Variants of a nanobody against Moorella thermoacetica YbeY

The target is the endoribonuclease YbeY from Moorella thermoacetica.

Target sequence: MECSINNQQADYPVGEELLSTLNRVLQAAAAAEGVAGEAEVSLTLVDDAAIKELNRTYRGVDAPTDVLSFALEEKGPDEPAYADPGGDKLLGDIIISVPTAVRQAGEYGHSLARELAFLAVHGFLHLLGYDHDTAAGAADMEARQEAILAGVGLRR

Starting nanobody: EVQLVESGGGLVQPGGSLRLSCAASGFAFSLALLAWYRQAPGKGRELVAGINVLDITTYADSVKGRFTISRDNAKNTLYLQMNSLRPEDTAVYYCAAYEYLYGEVPRATTYWGQGTLVTVSS

Modelled complex:
Amino acid sequence: MECSINNQQADYPVGEELLSTLNRVLQAAAAAEGVAGEAEVSLTLVDDAAIKELNRTYRGVDAPTDVLSFALEEKGPDEPAYADPGGDKLLGDIIISVPTAVRQAGEYGHSLARELAFLAVHGFLHLLGYDHDTAAGAADMEARQEAILAGVGLRR
Amino acid sequence: EVQLVESGGGLVQPGGSLRLSCAASGFAFSLALLAWYRQAPGKGRELVAGINVLDITTYADSVKGRFTISRDNAKNTLYLQMNSLRPEDTAVYYCAAYEYLYGEVPRATTYWGQGTLVTVSS
Repeated sequence: MECSINNQQADYPVGEELLSTLNRVLQAAAAAEGVAGEAEVSLTLVDDAAIKELNRTYRGVDAPTDVLSFALEEKGPDEPAYADPGGDKLLGDIIISVPTAVRQAGEYGHSLARELAFLAVHGFLHLLGYDHDTAAGAADMEARQEAILAGVGLRR
Repeated sequence: EVQLVESGGGLVQPGGSLRLSCAASGFAFSLALLAWYRQAPGKGRELVAGINVLDITTYADSVKGRFTISRDNAKNTLYLQMNSLRPEDTAVYYCAAYEYLYGEVPRATTYWGQGTLVTVSS
């Protein structure tokens, strides 16, 4: 899976080691969920103002949030077959507020790296269609997230 | 009715430039993820460039530094500026739009244009 990680915020330093960790986590999530090696995902790190604007525009909530996922549907009513030998499949965009992640890491008592990794996996599962609207759905997502994080050495 | 109409294709010599346009209507253009794809004869369709909901652009490695994607929300038009064109850029170029529906996890409906032919030849 091809993973593009973009840092669009300057409130907190994001070094090369952290970016490498996020890439490794998303690759592990892809492997665990059986995502094809040709797939492509984007992760963008933003501030609270940017994610608040997206949250207002696309979800109708005028407040910051920790993570948003913009899933790409490959099937429209008249969409031609998307299968392409050697071509990439776009899964969508994962948007994370670093300031919100910093506050949550402090509240939960773990590292910023662990919190960002958790939010990245959470957003990735949403791109794949997982949902936490029900108690059963929320439990399933949490179990998958913890298994992926444990597999890369980022336990609770 | 959603429409995406590409224009600006044609025959150009290697090293030349072309600017493709995609005129859009029938959906919320300013809220969409927009992309250019291309399909060479006998090959599959590949992503060339995209511009997401944050206006962050992405490019295929083969076109980085030569192509520029941009959009004009006032004109509902997506552009692809293609410089330093090479014979391997010969393809039909397609405009794509991903219109996100309002919801808990926004998901897109995808629309495609009919394509415009670009031929790079001596």

All structures and outcomes here are computed predictions, and none is confirmed by experiment.

The first mutant is E104I, in the binder's CDR3 (numbering is sequential along each chain). E104 forms a salt bridge and a backbone hydrogen bond with target R59. The edit is predicted to be neutral, so the starting design remains the baseline, the best design so far, on which each mutant is built and judged. I104 holds no lasting contact, which suggests that the salt bridge adds little.

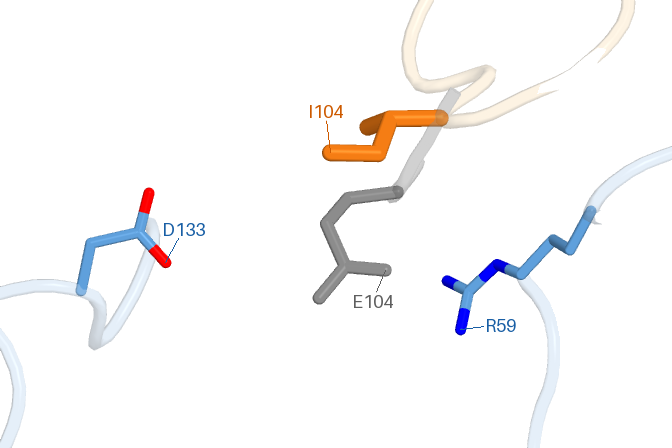
E104I near target R59 and D133, with the old side chain in gray, the new one in orange and target residues in blue. In every panel, a dashed line is a polar contact in that particular model; the discussion ignores those that don't recur across predictions.

L31I changes a CDR1 leucine that lies against target T57 and Y58 and hydrogen-bonds to Y58 through its backbone. By the model, binding is about as likely as before. Isoleucine keeps these contacts, so the branching of the side chain seems unimportant.

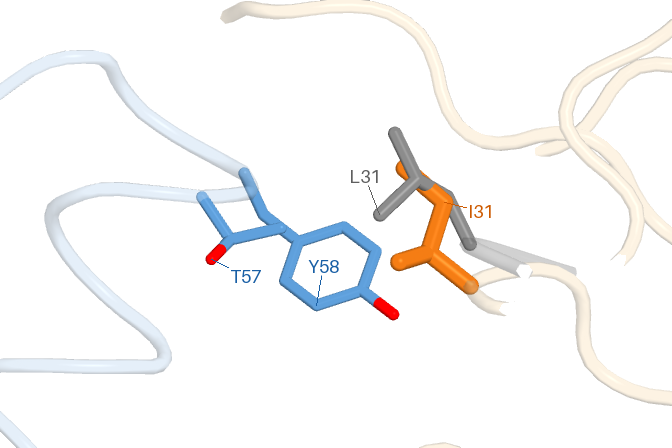
L31I beside target T57 and Y58.

Y98M replaces a CDR3 tyrosine that rests on target L72. It is predicted to be strongly deleterious. The model cannot place this mutant reliably, leaving no new contacts to read. A flexible methionine may lack the broad face that the ring offers to target L72.

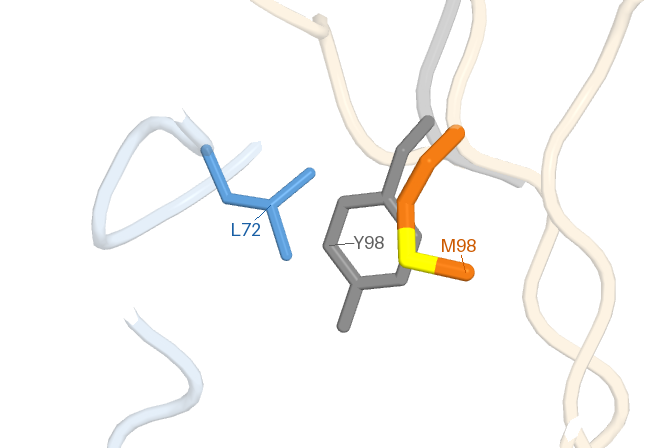
Y98M beside target L72.

V53Y alters a CDR2 valine in contact with target Y58 and F70. The mutant is far less likely to bind, by the model. No dependable complex emerges, perhaps because tyrosine is too large for the space beside these aromatic rings.

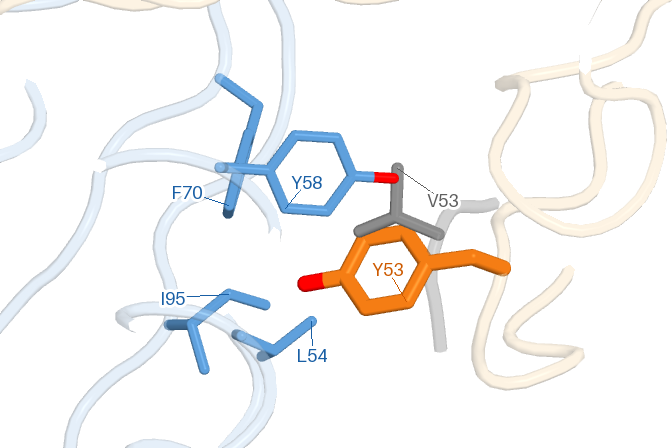
V53Y among target L54, Y58, F70 and I95.

L54Y changes the next binder residue, a leucine that touches target T44, I95 and the target's own L54. The predicted effect is strongly deleterious. The binder's placement becomes uncertain, and a plausible reading is that this mostly aliphatic patch cannot take a bulky ring with a polar tip.

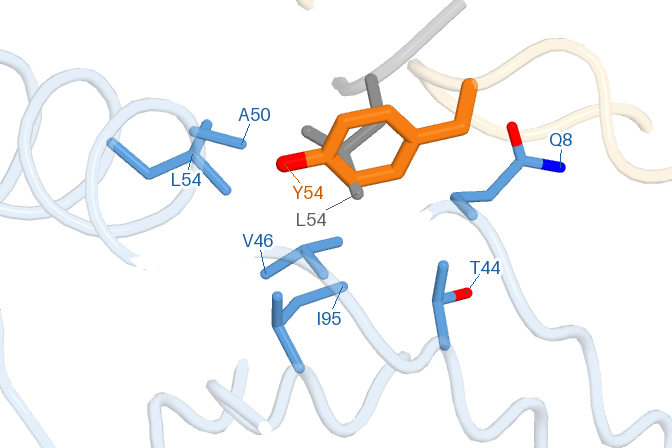
Binder edit L54Y among target T44, V46, L54 and I95.

P106L replaces a CDR3 proline that sits against target Y58, R59 and F70 and shares a backbone hydrogen bond with target A71. It is predicted to be beneficial and joins the baseline. L106 keeps those contacts and also reaches target L68 in this model. Binder Y100 gains a hydrogen bond to the target A71 backbone, while binder E104 loses its backbone bond to target R59. Leucine probably fills this hydrophobic site more fully.

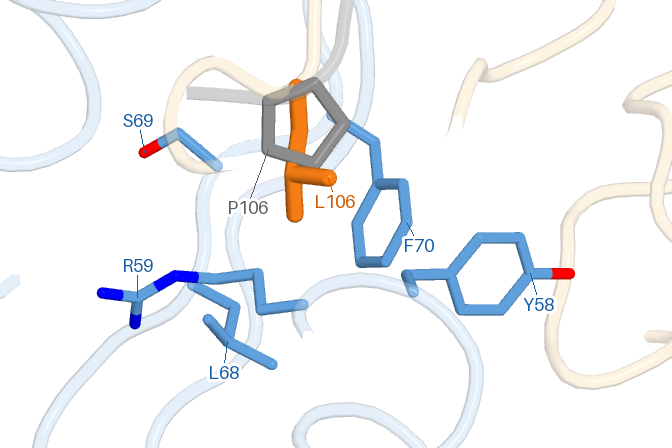
P106L among target Y58, R59, L68 and F70.

V53L, made on the P106L baseline, lengthens the valine that meets target Y58 and F70. The model makes this mutant less likely to bind. L53 touches the same rings, but binder L54 loses target I95, so even a little extra bulk may displace the neighboring residue.

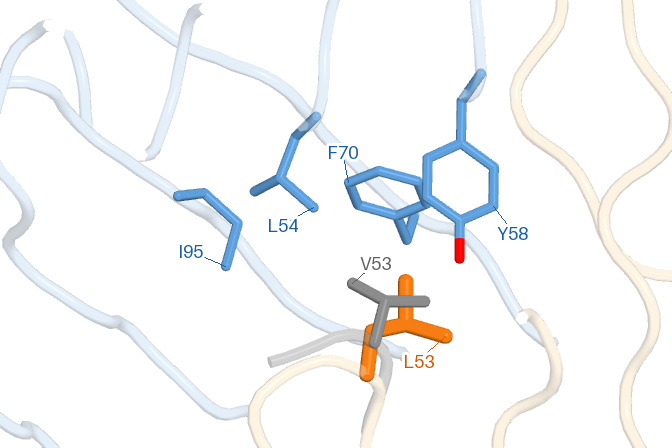
V53L among target L54, Y58, F70 and I95.

L31M swaps the leucine that, in this baseline, touches target Y58 and bonds to it through the backbone. The edit is predicted to be neutral and is not kept. M31 contacts target T57 and Y58 and retains the hydrogen bond, consistent with a site that needs no particular side-chain shape.

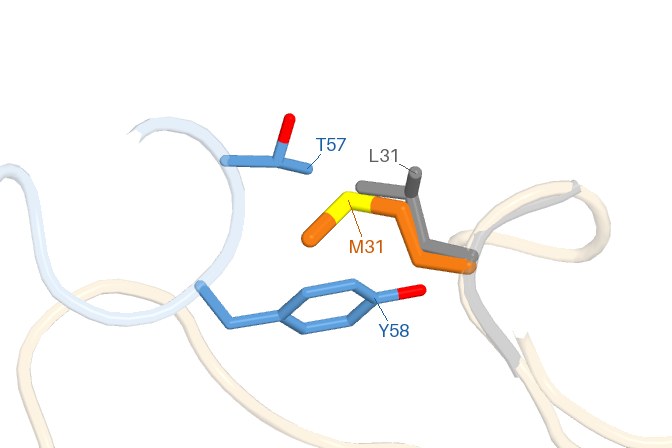
L31M beside target T57 and Y58.

Y100F removes the hydroxyl from a CDR3 tyrosine that lies on target Y58 and F70 and hydrogen-bonds to the backbone of target F70 and A71. The mutant is more likely to bind, by the model, and the baseline becomes Y100F/P106L. F100 gives up the hydrogen bonds but touches target L72 as well as Y58 and F70, and binder Y102 gains contact with target Y58. A fully nonpolar ring seems to settle better on this hydrophobic surface.

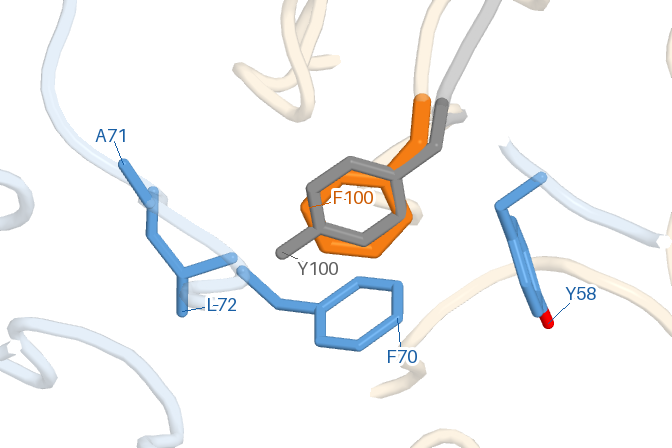
Y100F among target Y58, F70, A71 and L72.

F100L puts leucine in place of that ring, which spans target Y58, F70 and L72. It is predicted to be strongly deleterious, and the model finds no trustworthy binding arrangement. Since tyrosine and phenylalanine both fit, the site probably needs the reach and flat face of an aromatic ring.

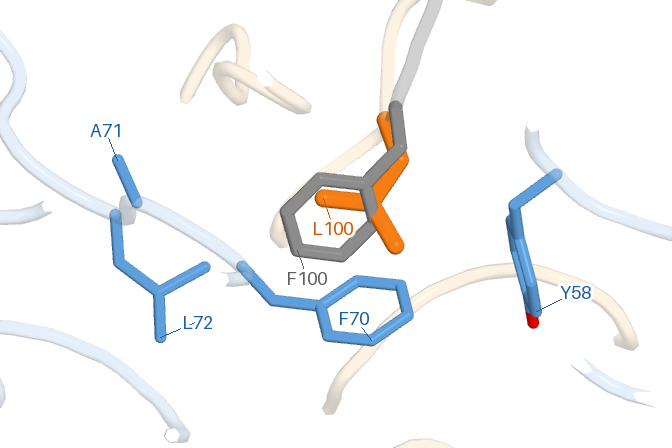
F100L among target Y58, F70, A71 and L72.

V53F introduces a ring where valine contacts target Y58 and F70. The prediction is deleterious. F53 adds a contact with target L54, but binder L54 loses target T44 and I95, and binder I56 loses target T44. As with leucine and tyrosine here, size is the likely problem, apparently lifting nearby CDR2 residues off the target.

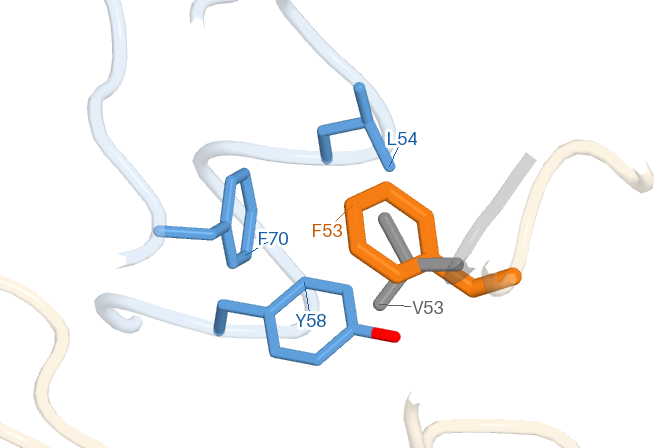
V53F beside target L54, Y58 and F70.

N52T changes a CDR2 asparagine that touches target D93 and hydrogen-bonds to it. By the model, the mutant is less likely to bind. T52 still touches the aspartate but forms no hydrogen bond, probably because its hydroxyl cannot reach as far as the amide.

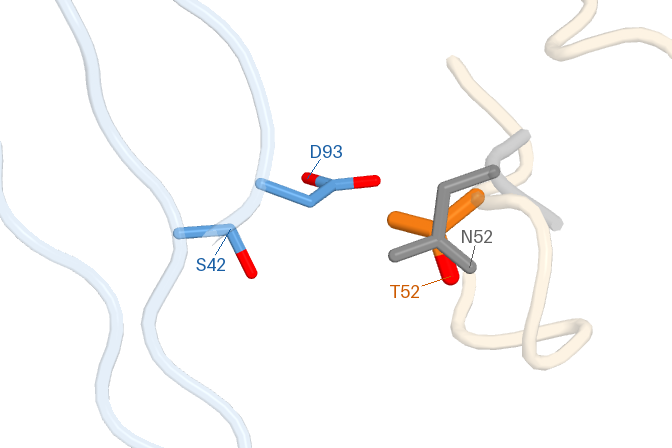
N52T near target S42 and D93.

L31R places a charge where leucine meets target T57 and Y58. The predicted effect is neutral, and the baseline stands. R31 preserves both contacts and the backbone hydrogen bond, with its aliphatic stem presumably standing in for leucine.

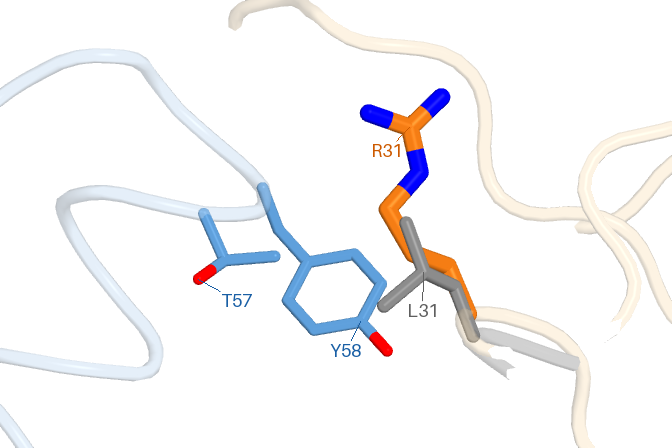
L31R beside target T57 and Y58.

L106N substitutes a polar amide for the leucine lying against target Y58, R59 and F70. It is predicted to be deleterious. N106 keeps target F70 and the backbone bond to target A71, and adds a backbone bond to target S69, but leaves Y58 and R59. The added bond apparently does not repay the lost nonpolar packing.

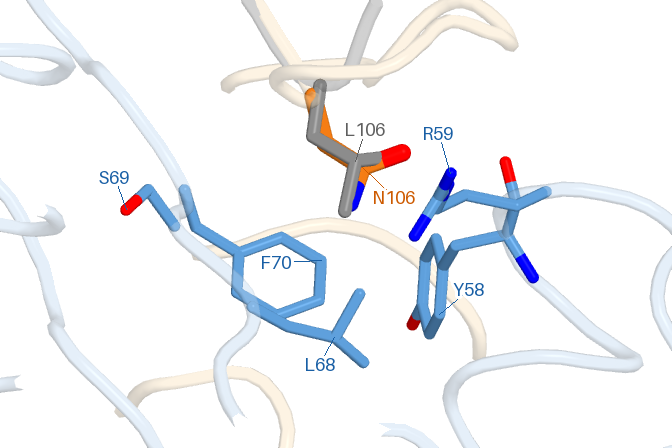
L106N among target Y58, R59, S69 and F70.

T109R alters a CDR3 threonine that has no consistent contact with the target. It is predicted to be beneficial, making Y100F/P106L/T109R the baseline. R109 only grazes target E74, while binder I56 loses target N6 and binder R107 loses target A71, so the contacts do not explain the gain. Longer-range attraction to the acidic target loop carrying E74 and E79 is one possibility.

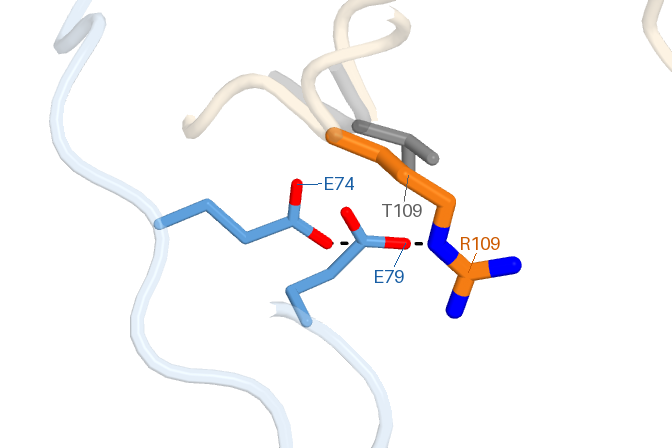
T109R near target E74 and E79.

L106G removes the side chain that contacts target Y58, R59 and F70. Binding is far less likely, by the model. G106 retains only the backbone bond to target A71, although binder G103 and V105 pick up contacts with target Y58 and R59, respectively. An emptied hydrophobic site and a looser loop are the probable causes.

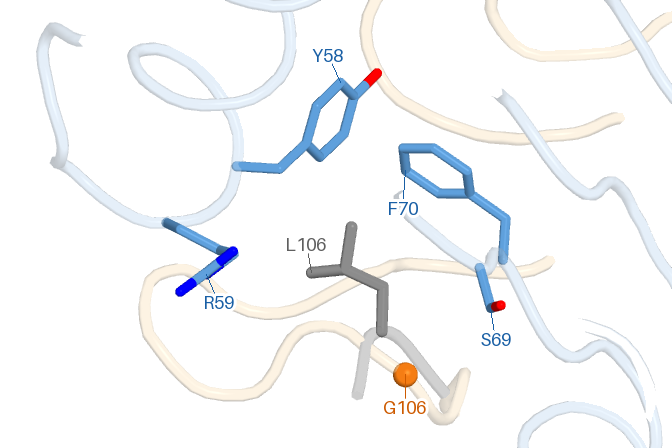
L106G among target Y58, R59, S69 and F70.

G103L adds a side chain to a CDR3 glycine that just brushes target R59. The edit is predicted to be strongly deleterious. L103 makes no persistent contact, and the contacts offer no clear explanation. The loop may need a backbone conformation that glycine adopts more easily.

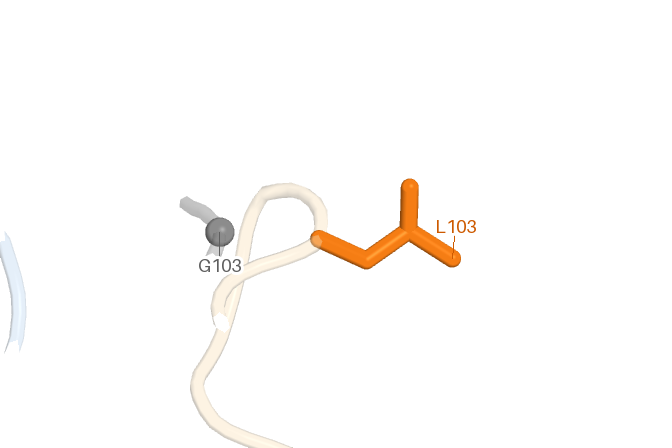
G103L, with no target residue close enough to be drawn.

T110K replaces a CDR3 threonine whose backbone hydrogen-bonds to target E74. It is predicted to be neutral and is not carried forward. K110 trades that bond for a salt bridge with target D88, and binder E46 no longer sits close to the like charge of D88. The gains and the loss may cancel.

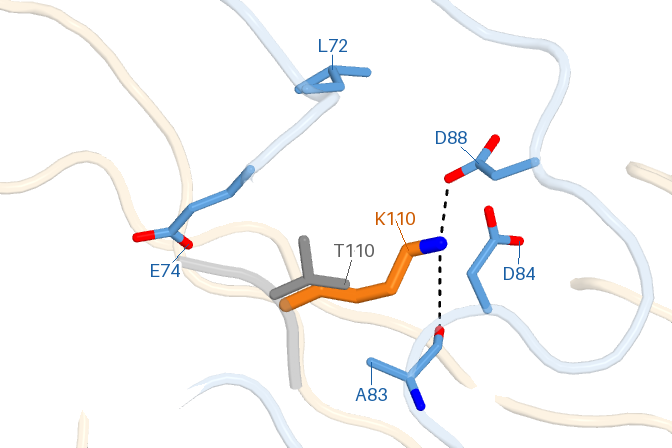
T110K near target E74, D84 and D88.

The best design of the series is Y100F/P106L/T109R. By the model it is far more likely to bind than the start, and its interface is predicted with confidence.

Final sequence: EVQLVESGGGLVQPGGSLRLSCAASGFAFSLALLAWYRQAPGKGRELVAGINVLDITTYADSVKGRFTISRDNAKNTLYLQMNSLRPEDTAVYYCAAYEFLYGEVLRARTYWGQGTLVTVSS

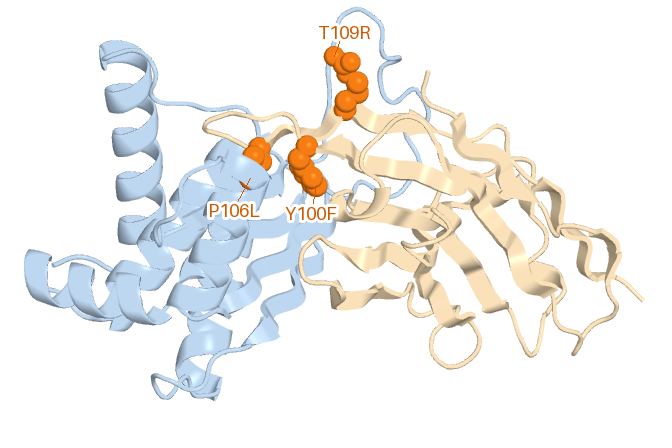
The whole final complex, with the target in pale blue, the binder in pale orange and the Y100F/P106L/T109R side chains as orange spheres.

The predictions favor a binder that covers target Y58, F70 and L72 with well-fitted hydrophobic side chains, while the CDR3 backbone at 106 and 108 hydrogen-bonds to target A71. In CDR3 they favor tyrosine at 98, an aromatic ring at 100 (phenylalanine over tyrosine), glycine at 103 and leucine at 106. Arginine at 109 also helps, for less certain reasons. In CDR2 they favor asparagine at 52 to bond with target D93, a small valine at 53, and leucine at 54 against target T44, L54 and I95.

Binder positions 31, 104 and 110 accept the substitutions tried, with no predicted gain. The edits to avoid, by the model, are those that add bulk at 53 or 54, remove the ring at 98 or 100, lose the hydrogen bond at 52, put leucine at 103, or leave 106 without a nonpolar side chain.